Biochemist: The target is the ATP synthase epsilon chain from Acetobacteraceae: MPLRVEIVSPAKRLVDRQVDMVVVPGMEGNIAAMPGRAPLMLQLRGGVVALYENEKIIDRYFVDGGFVDMGADHCTILADSARLMHELSADKAKDRLQELENDLAHVGSRAEDPYDAYDRLRAEIQKAQAEIEASEGHH

The starting binder is a nanobody, numbered sequentially along its chain: EVQLVESGGGLVQPGGSLTLSCAASGFTSSISLAAWYRQAPGKKRELVAYINSYGGKGYMKSVKGRFTISRDNAKNSVYLQMNSLRAEDTAVYYCAALYEGEPFNYWGQGTLVTVSS

The two are predicted to dock like this:
């Protein structure tokens, strides 16, 4: 029984197709969605969503965090943003990482609630680092 | 045309509660997923909560345990119950819906929630 995968961003539905399995970047590690799994909902970190057919990866997408809702016959990814792998730029992500690291260094002088600001910046830093890794092609 | 209208925003003290409502109208196929997003000044729009057609629900970490999303298919409405509100919950809240067979998410105009400290 195939699995219906959807990847949806605030603007559009990027993917709607049937596959054998999807691997998603969960906050606690990569997790597979496949037919017959119990319902599971969790938050995503920045990283690569991989679609599988016949035990082979057939497509990859980069997501900048979001949520996944998976069940016995579906996997719906609500991405904060989603891009094709060729749309990624290591150079732009490195520039963004530098800006975020500068912002992190100055949180205490600007933020009314420094701990919340640190958490948000660390999440954005993780997304930039993940984009650099994905852009530089280890898969 | 699908039209989404949010309501229920306002000014509330920390620790208080609000219920946001989102009413949908127009021709629709089945709603596959509905969600609440929020955008604070100077920040990116972020997903707060969603509810799927199977009744499954998801929340961002900072609101889990305080917010509850629900839907009423008969009224074509989606709700966000917000309890134990904090200053960092101050934002414009948007309702979004994804329909079966549609490439686009539909959005409301937003409703402002202000939590004064």
């Amino acid at each position: 029984m195939p699995l219906r995968v959807e990847i949806v961003s605030p603007a559009k539905r990027l993917v709607d197709r049937q596959v054998d399995m999807v691997v998603v970047p969960g906050m606690e590690g990569n997790i597979a969605a496949m037919p017959g799994r119990a319902p599971l909902m969790l938050q995503l970190r920045g990283g690569v969503v991989a679609l599988y057919e016949n035990e082979k990866i057939i497509d990859r997408y980069f997501v900048d965090g979001g949520f996944v809702d998976m069940g016995a016959d579906h996997c719906t990814i609500l991405a904060d943003s989603a891009r094709l792998m060729h749309e990624l730029s290591a150079d732009k992500a490195k520039d963004r990482l530098q800006e975020l690291e500068n912002d992190l260094a100055h949180v205490g002088s600007r933020a009314e609630d420094p701990y919340d600001a640190y958490d948000r910046l660390r999440a954005e830093i993780q997304k930039a680092q993940a984009e650099i890794e994905a852009s530089e092609g280890h898969h | 045309e699908v039209q989404l209208v949010e309501s229920g925003g306002g000014l509330v003290q920390p620790g208080g509660s609000l219920t946001l409502s989102c009413a949908a109208s127009g021709f629709t196929s089945s709603i596959s997923l509905a969600a609440w997003y929020r955008q604070a000044p100077g920040k990116k729009r972020e997903l707060v909560a969603y509810i799927n057609s199977y009744g499954g629900k998801g929340y961002m970490k900072s609101v889990k345990g305080r917010f509850t999303i629900s839907r009423d298919n008969a009224k074509n409405s989606v709700y966000l119950q917000m309890n134990s509100l904090r200053a960092e919950d101050t934002a414009v809240y948007y309702c979004a819906a994804l329909y079966e067979g549609e490439p686009f998410n539909y959005w409301g105009q937003g409703t402002l929630v202000t939590v004064s400290s």

Where do they meet?

Structural biologist: Mostly along the target's strands, which offer nonpolar V8, M41, F67 and L78 and charged R4, R13 and D69, and at its loop around P10. The structures and binding changes here are all computed, not measured.

Biochemist: The first candidate carries Y50F and L98W. Does that hurt or help binding?

Structural biologist: Binder Y50, in CDR2, rests against target M41, F67, D69 and L78 and hydrogen-bonds to the V68 backbone. L98, in CDR3, touches only target V8. The pair is predicted to help greatly and becomes the reference, the design to build on and compare against. In a shifted pose, F50 keeps M41, F67 and L78, while W98 spans target V8, S9, R13 and L78. Broader nonpolar coverage probably contributes, though neither replacement is isolated here.

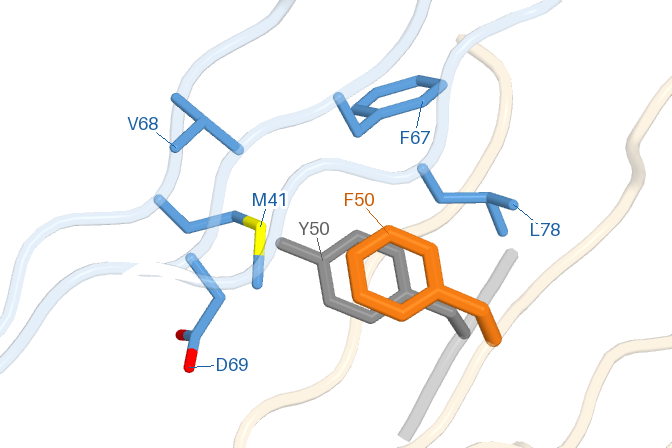
Y50F is shown with target M41, F67, V68, D69 and L78, the old side chain in gray, the new in orange and target residues in blue. In every panel, a dashed line is a polar contact in that particular model; a bond that most other predictions lack is treated as absent in the text.

Biochemist: Is F50Y with Y99N harmful or helpful?

Structural biologist: F50 sits on that nonpolar patch, and the backbone of Y99, in CDR3, hydrogen-bonds to target R13. Very harmful, the prediction suggests, so the reference stands. No reliable pose emerges, leaving no contacts to explain the loss.

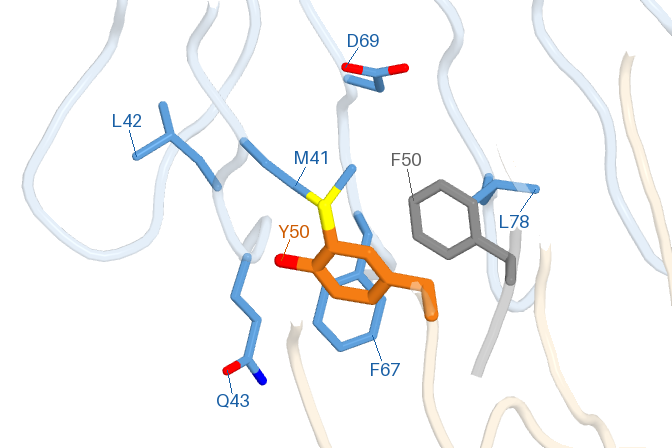
F50Y is shown with target residues including M41, F67, D69 and L78.

Biochemist: Do Y99W and E100Y leave binding unchanged?

Structural biologist: Beside Y99's backbone bond, binder E100 forms a salt bridge with target R4, though it also lies near negatively charged D16. No, predicted binding goes down. W99 only grazes R13, and Y100 leans on R4 without pairing charges. Losing either polar link could account for it.

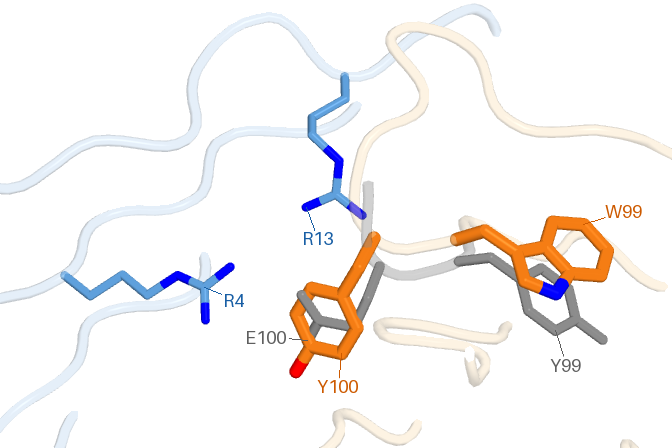
Y99W and E100Y are shown with target R4 and R13.

Biochemist: Give a verdict on W98L with N105L: tighter, looser or the same?

Structural biologist: W98 covers target V8, S9, R13 and L78, while N105, in CDR3, hydrogen-bonds to the target's P10 backbone. Much looser, as modelled. The pose moves, leaving L98 just brushing target E6 and L105 against V8 and L78. Binder Y99 also loses its bond to R13. The pair probably removes both a broad packing surface and a polar anchor.

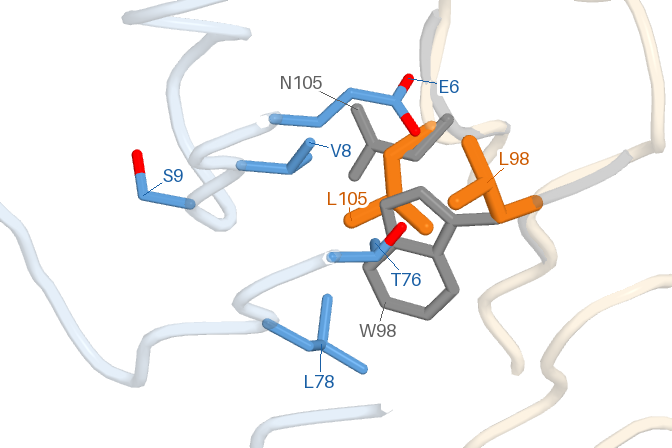
W98L and N105L are shown near target E6, V8 and L78, with the old binder laid onto the new pose.

Biochemist: Is binding enhanced by Y54D with Y59V?

Structural biologist: Both lie in CDR2. Y54 hydrogen-bonds to target R4 and rests on H74, whereas Y59 hardly reaches target F67. No, predicted binding is sharply diminished, with no dependable pose. Y54 has more contacts to lose, but either replacement could be responsible.

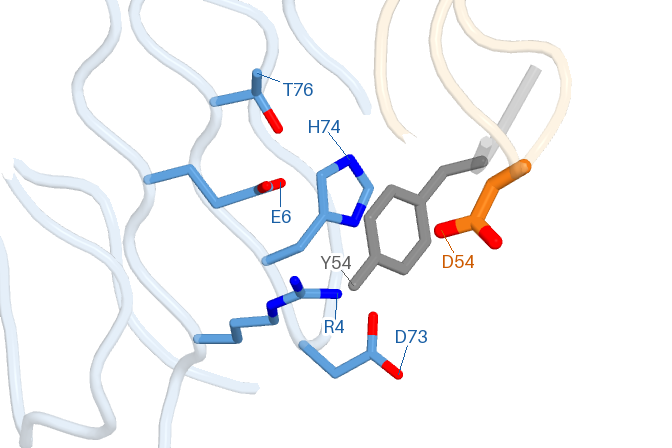
Y54D is shown near target R4, E6 and H74, with the candidate laid onto the earlier design's pose.

Biochemist: Compared with the reference, does N52E with G56P improve binding?

Structural biologist: In CDR2, N52 hydrogen-bonds to target D69, and G56 skims M41 and D69. No, computed binding declines steeply, and the binder cannot be placed with confidence. Glutamate might repel D69, or proline might strain a loop that relies on glycine's flexibility.

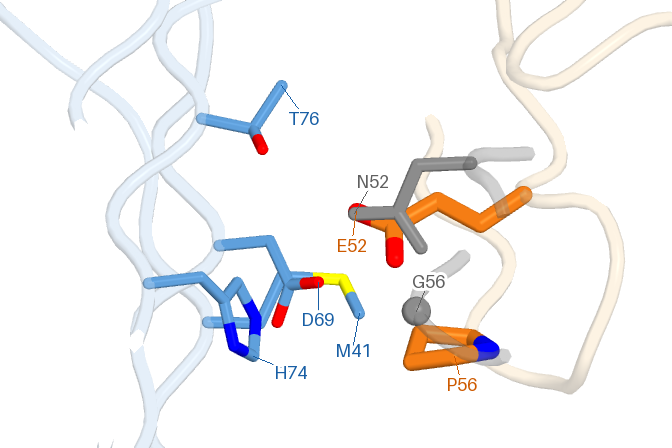
N52E and G56P are shown with target M41, D69, H74 and T76.

Biochemist: Do G56N and N105E hurt or help?

Structural biologist: G56 is only marginally in contact, while N105 holds the target's P10 backbone. They hurt, by the prediction. The pose shifts, and N56 scarcely touches M41. E105 meets target V8 and forms a salt bridge with R13, but approaches negatively charged E6 and gives up the P10 bond. The new bridge seemingly cannot offset the other changes.

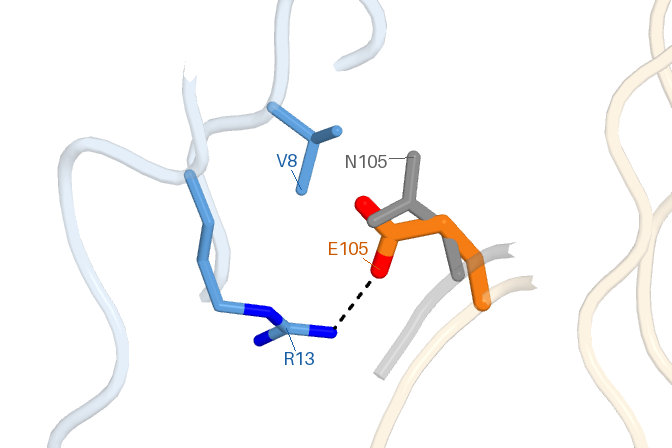
N105E is shown with target V8 and R13, with the old binder laid onto the new pose.

Biochemist: Is N105T alone harmful or helpful?

Structural biologist: Again the starting point is asparagine's bond to the P10 backbone. Very helpful, the prediction suggests, and this becomes the reference. T105 nestles against target P10 and hydrogen-bonds to the backbone of S9, P10, A11 and K12. Its short, hydroxyl-bearing side chain appears to fit this turn, which neither leucine nor glutamate bonds to.

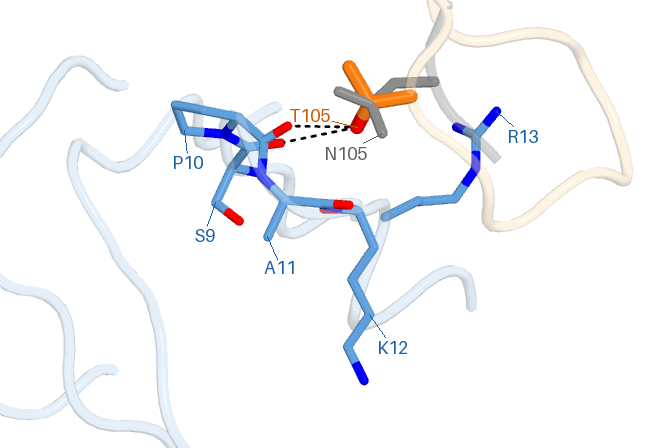
N105T is shown with target S9, P10, A11, K12 and R13.

Biochemist: Do N52T and P103Y leave binding unchanged?

Structural biologist: N52 bonds to target D69, and P103, in CDR3, pairs backbone to backbone with target R13. No, predicted binding goes up, and both replacements join the reference. T52 keeps the D69 bond and adds packing against D69 and T76, while Y103 keeps the backbone pairing. The added packing is a plausible cause, though the two changes arrive together.

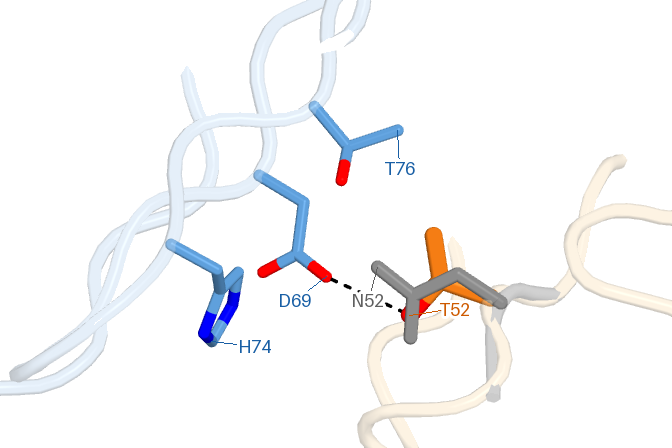
N52T is shown with target D69, H74 and T76.

Biochemist: What is the verdict on Y103P: tighter, looser or the same?

Structural biologist: Y103 engages target R13 through its backbone. About the same, as modelled, so the reference keeps tyrosine. Proline makes the same bond, although binder W98 loses its packing against target S9. This points to N52T as the source of the previous gain.

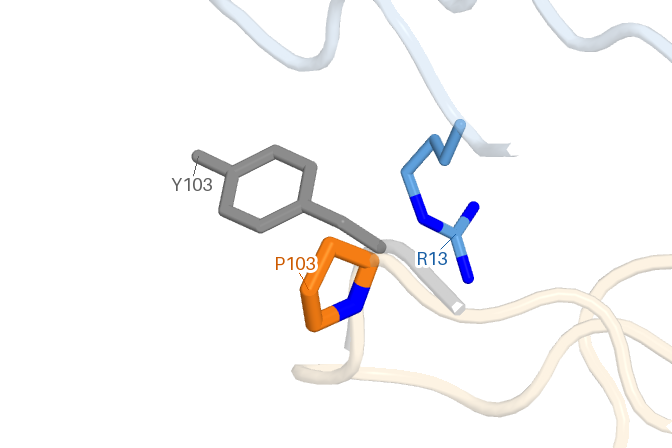
Y103P is shown with target R13.

Biochemist: Is binding enhanced by F50Y with W98L?

Structural biologist: F50 lies on target M41, F67 and L78. W98 covers V8, S9, R13 and L78, and in this reference also bonds to the S9 backbone. No, predicted binding is greatly diminished. Y50 keeps the same neighbours, but L98 reaches only V8 and R13, and binder T105 loses its bond to S9. Leucine's smaller surface and lack of a ring NH probably contribute.

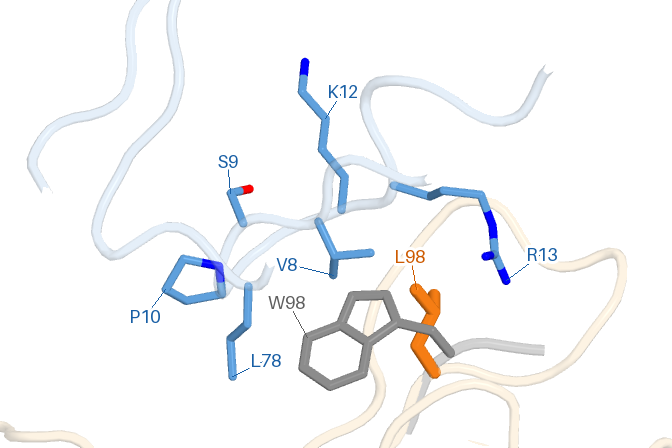
W98L is shown with target residues including V8, S9, R13 and L78.

Biochemist: Against the reference, does F50Y alone improve binding?

Structural biologist: F50's partners, M41, F67 and L78, are all nonpolar. No, computed binding declines. Y50 retains F67 and L78 but loses M41, suggesting that the hydroxyl suits this patch poorly. The drop is smaller than with W98L added, so both positions appear to matter.

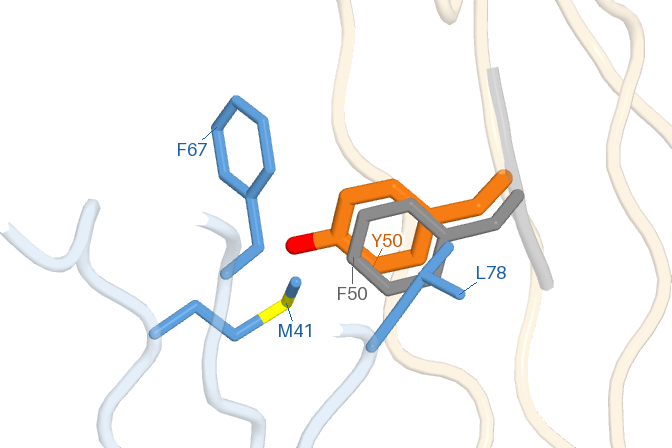
F50Y is shown with target M41, F67 and L78.

Biochemist: Does Y99S hurt or help?

Structural biologist: Y99 bonds to target R13 through its backbone. Neither, by the prediction, and the reference stays. S99 preserves that bond, so the ring seems dispensable. That doesn't clear every side chain here, since the candidate containing W99 loses the bond.

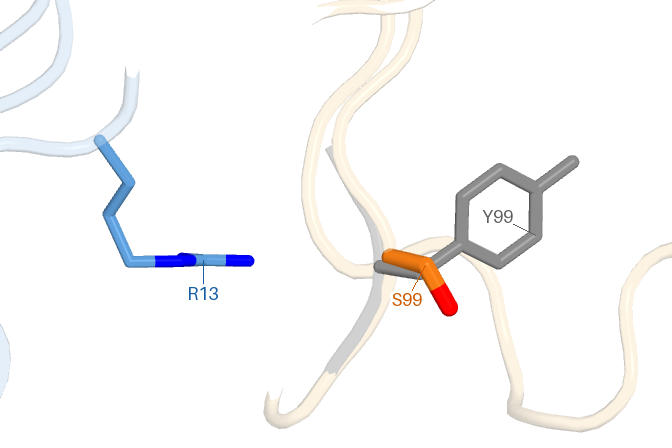
Y99S is shown with target R13.

Biochemist: Is Y54F with W98V harmful or helpful?

Structural biologist: Y54 bonds to target R4 and touches H74, while W98 stretches across V8, S9, R13 and L78. Harmful, the prediction suggests. F54 keeps H74 but lacks the hydroxyl for R4, and V98 gives up S9 and L78. Binder S32 gains a bond to target E6, and T105 trades its P10 bond for more contact with A11. These adjustments apparently fall short, and either replacement could be at fault.

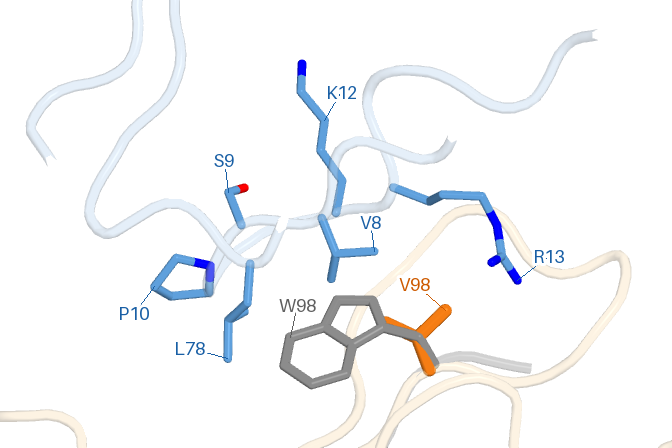
W98V is shown with target residues including V8, S9, R13 and L78.

Biochemist: Do K57T and W98L leave binding unchanged?

Structural biologist: K57, in CDR2, only brushes target M41, whereas W98 has its broad packing and S9 bond. No, predicted binding goes down. T57 remains peripheral, and L98 again holds just V8 and R13. Binder S32 gains target E6, and T105 adds contact with A11 but loses its S9 bond. Removing tryptophan is the likelier cause, since every candidate that does so fares worse, though always alongside another replacement.

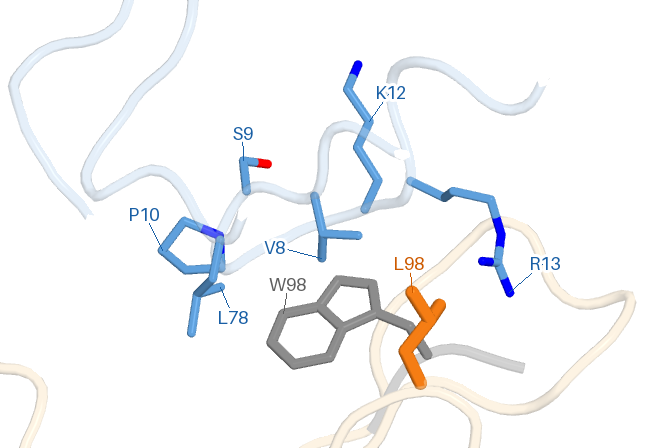
W98L is shown with target V8, S9, P10, K12, R13 and L78.

Biochemist: Which design is best overall?

Structural biologist: The one carrying Y50F, N52T, L98W, P103Y and N105T. It is predicted to bind far better than the starting nanobody, with a confidently modelled interface. Its sequence is: EVQLVESGGGLVQPGGSLTLSCAASGFTSSISLAAWYRQAPGKKRELVAFITSYGGKGYMKSVKGRFTISRDNAKNSVYLQMNSLRAEDTAVYYCAAWYEGEYFTYWGQGTLVTVSS

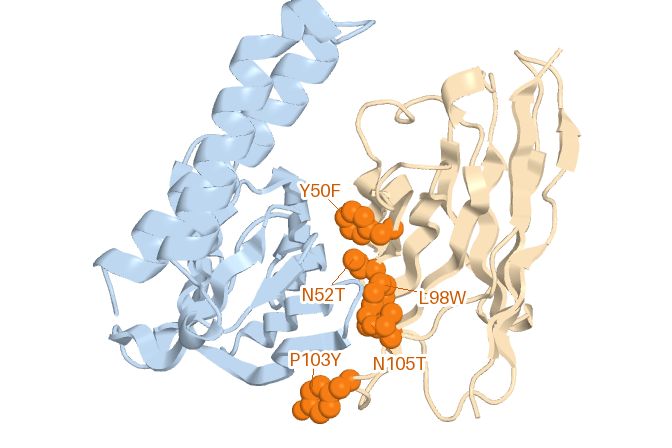
The whole final complex is shown with the target pale blue, the binder pale orange and the side chains that differ from the start as orange spheres.

Biochemist: So what does this target want from a binder?

Structural biologist: The predictions favor two aromatic anchors: phenylalanine at binder position 50 against target M41, F67 and L78, and tryptophan at 98 across V8, S9, R13 and L78. They also favor compact hydrogen-bonding side chains, with threonine at 105 for the target's S9 to K12 backbone and threonine at 52 for D69 and T76.

Binder Y54 and E100 seem worth keeping for target R4, although that evidence comes from paired replacements. Binder positions 99 and 103 hold R13 through their backbones, and tolerate serine and proline respectively. Framework L47 and W107 add packing in the model, but remain untested.

The predictions argue against tyrosine at 50 and smaller aliphatic residues at 98. With less certainty, they also discourage leucine or glutamate at 105, acidic residues at 52 or 54, and proline at 56.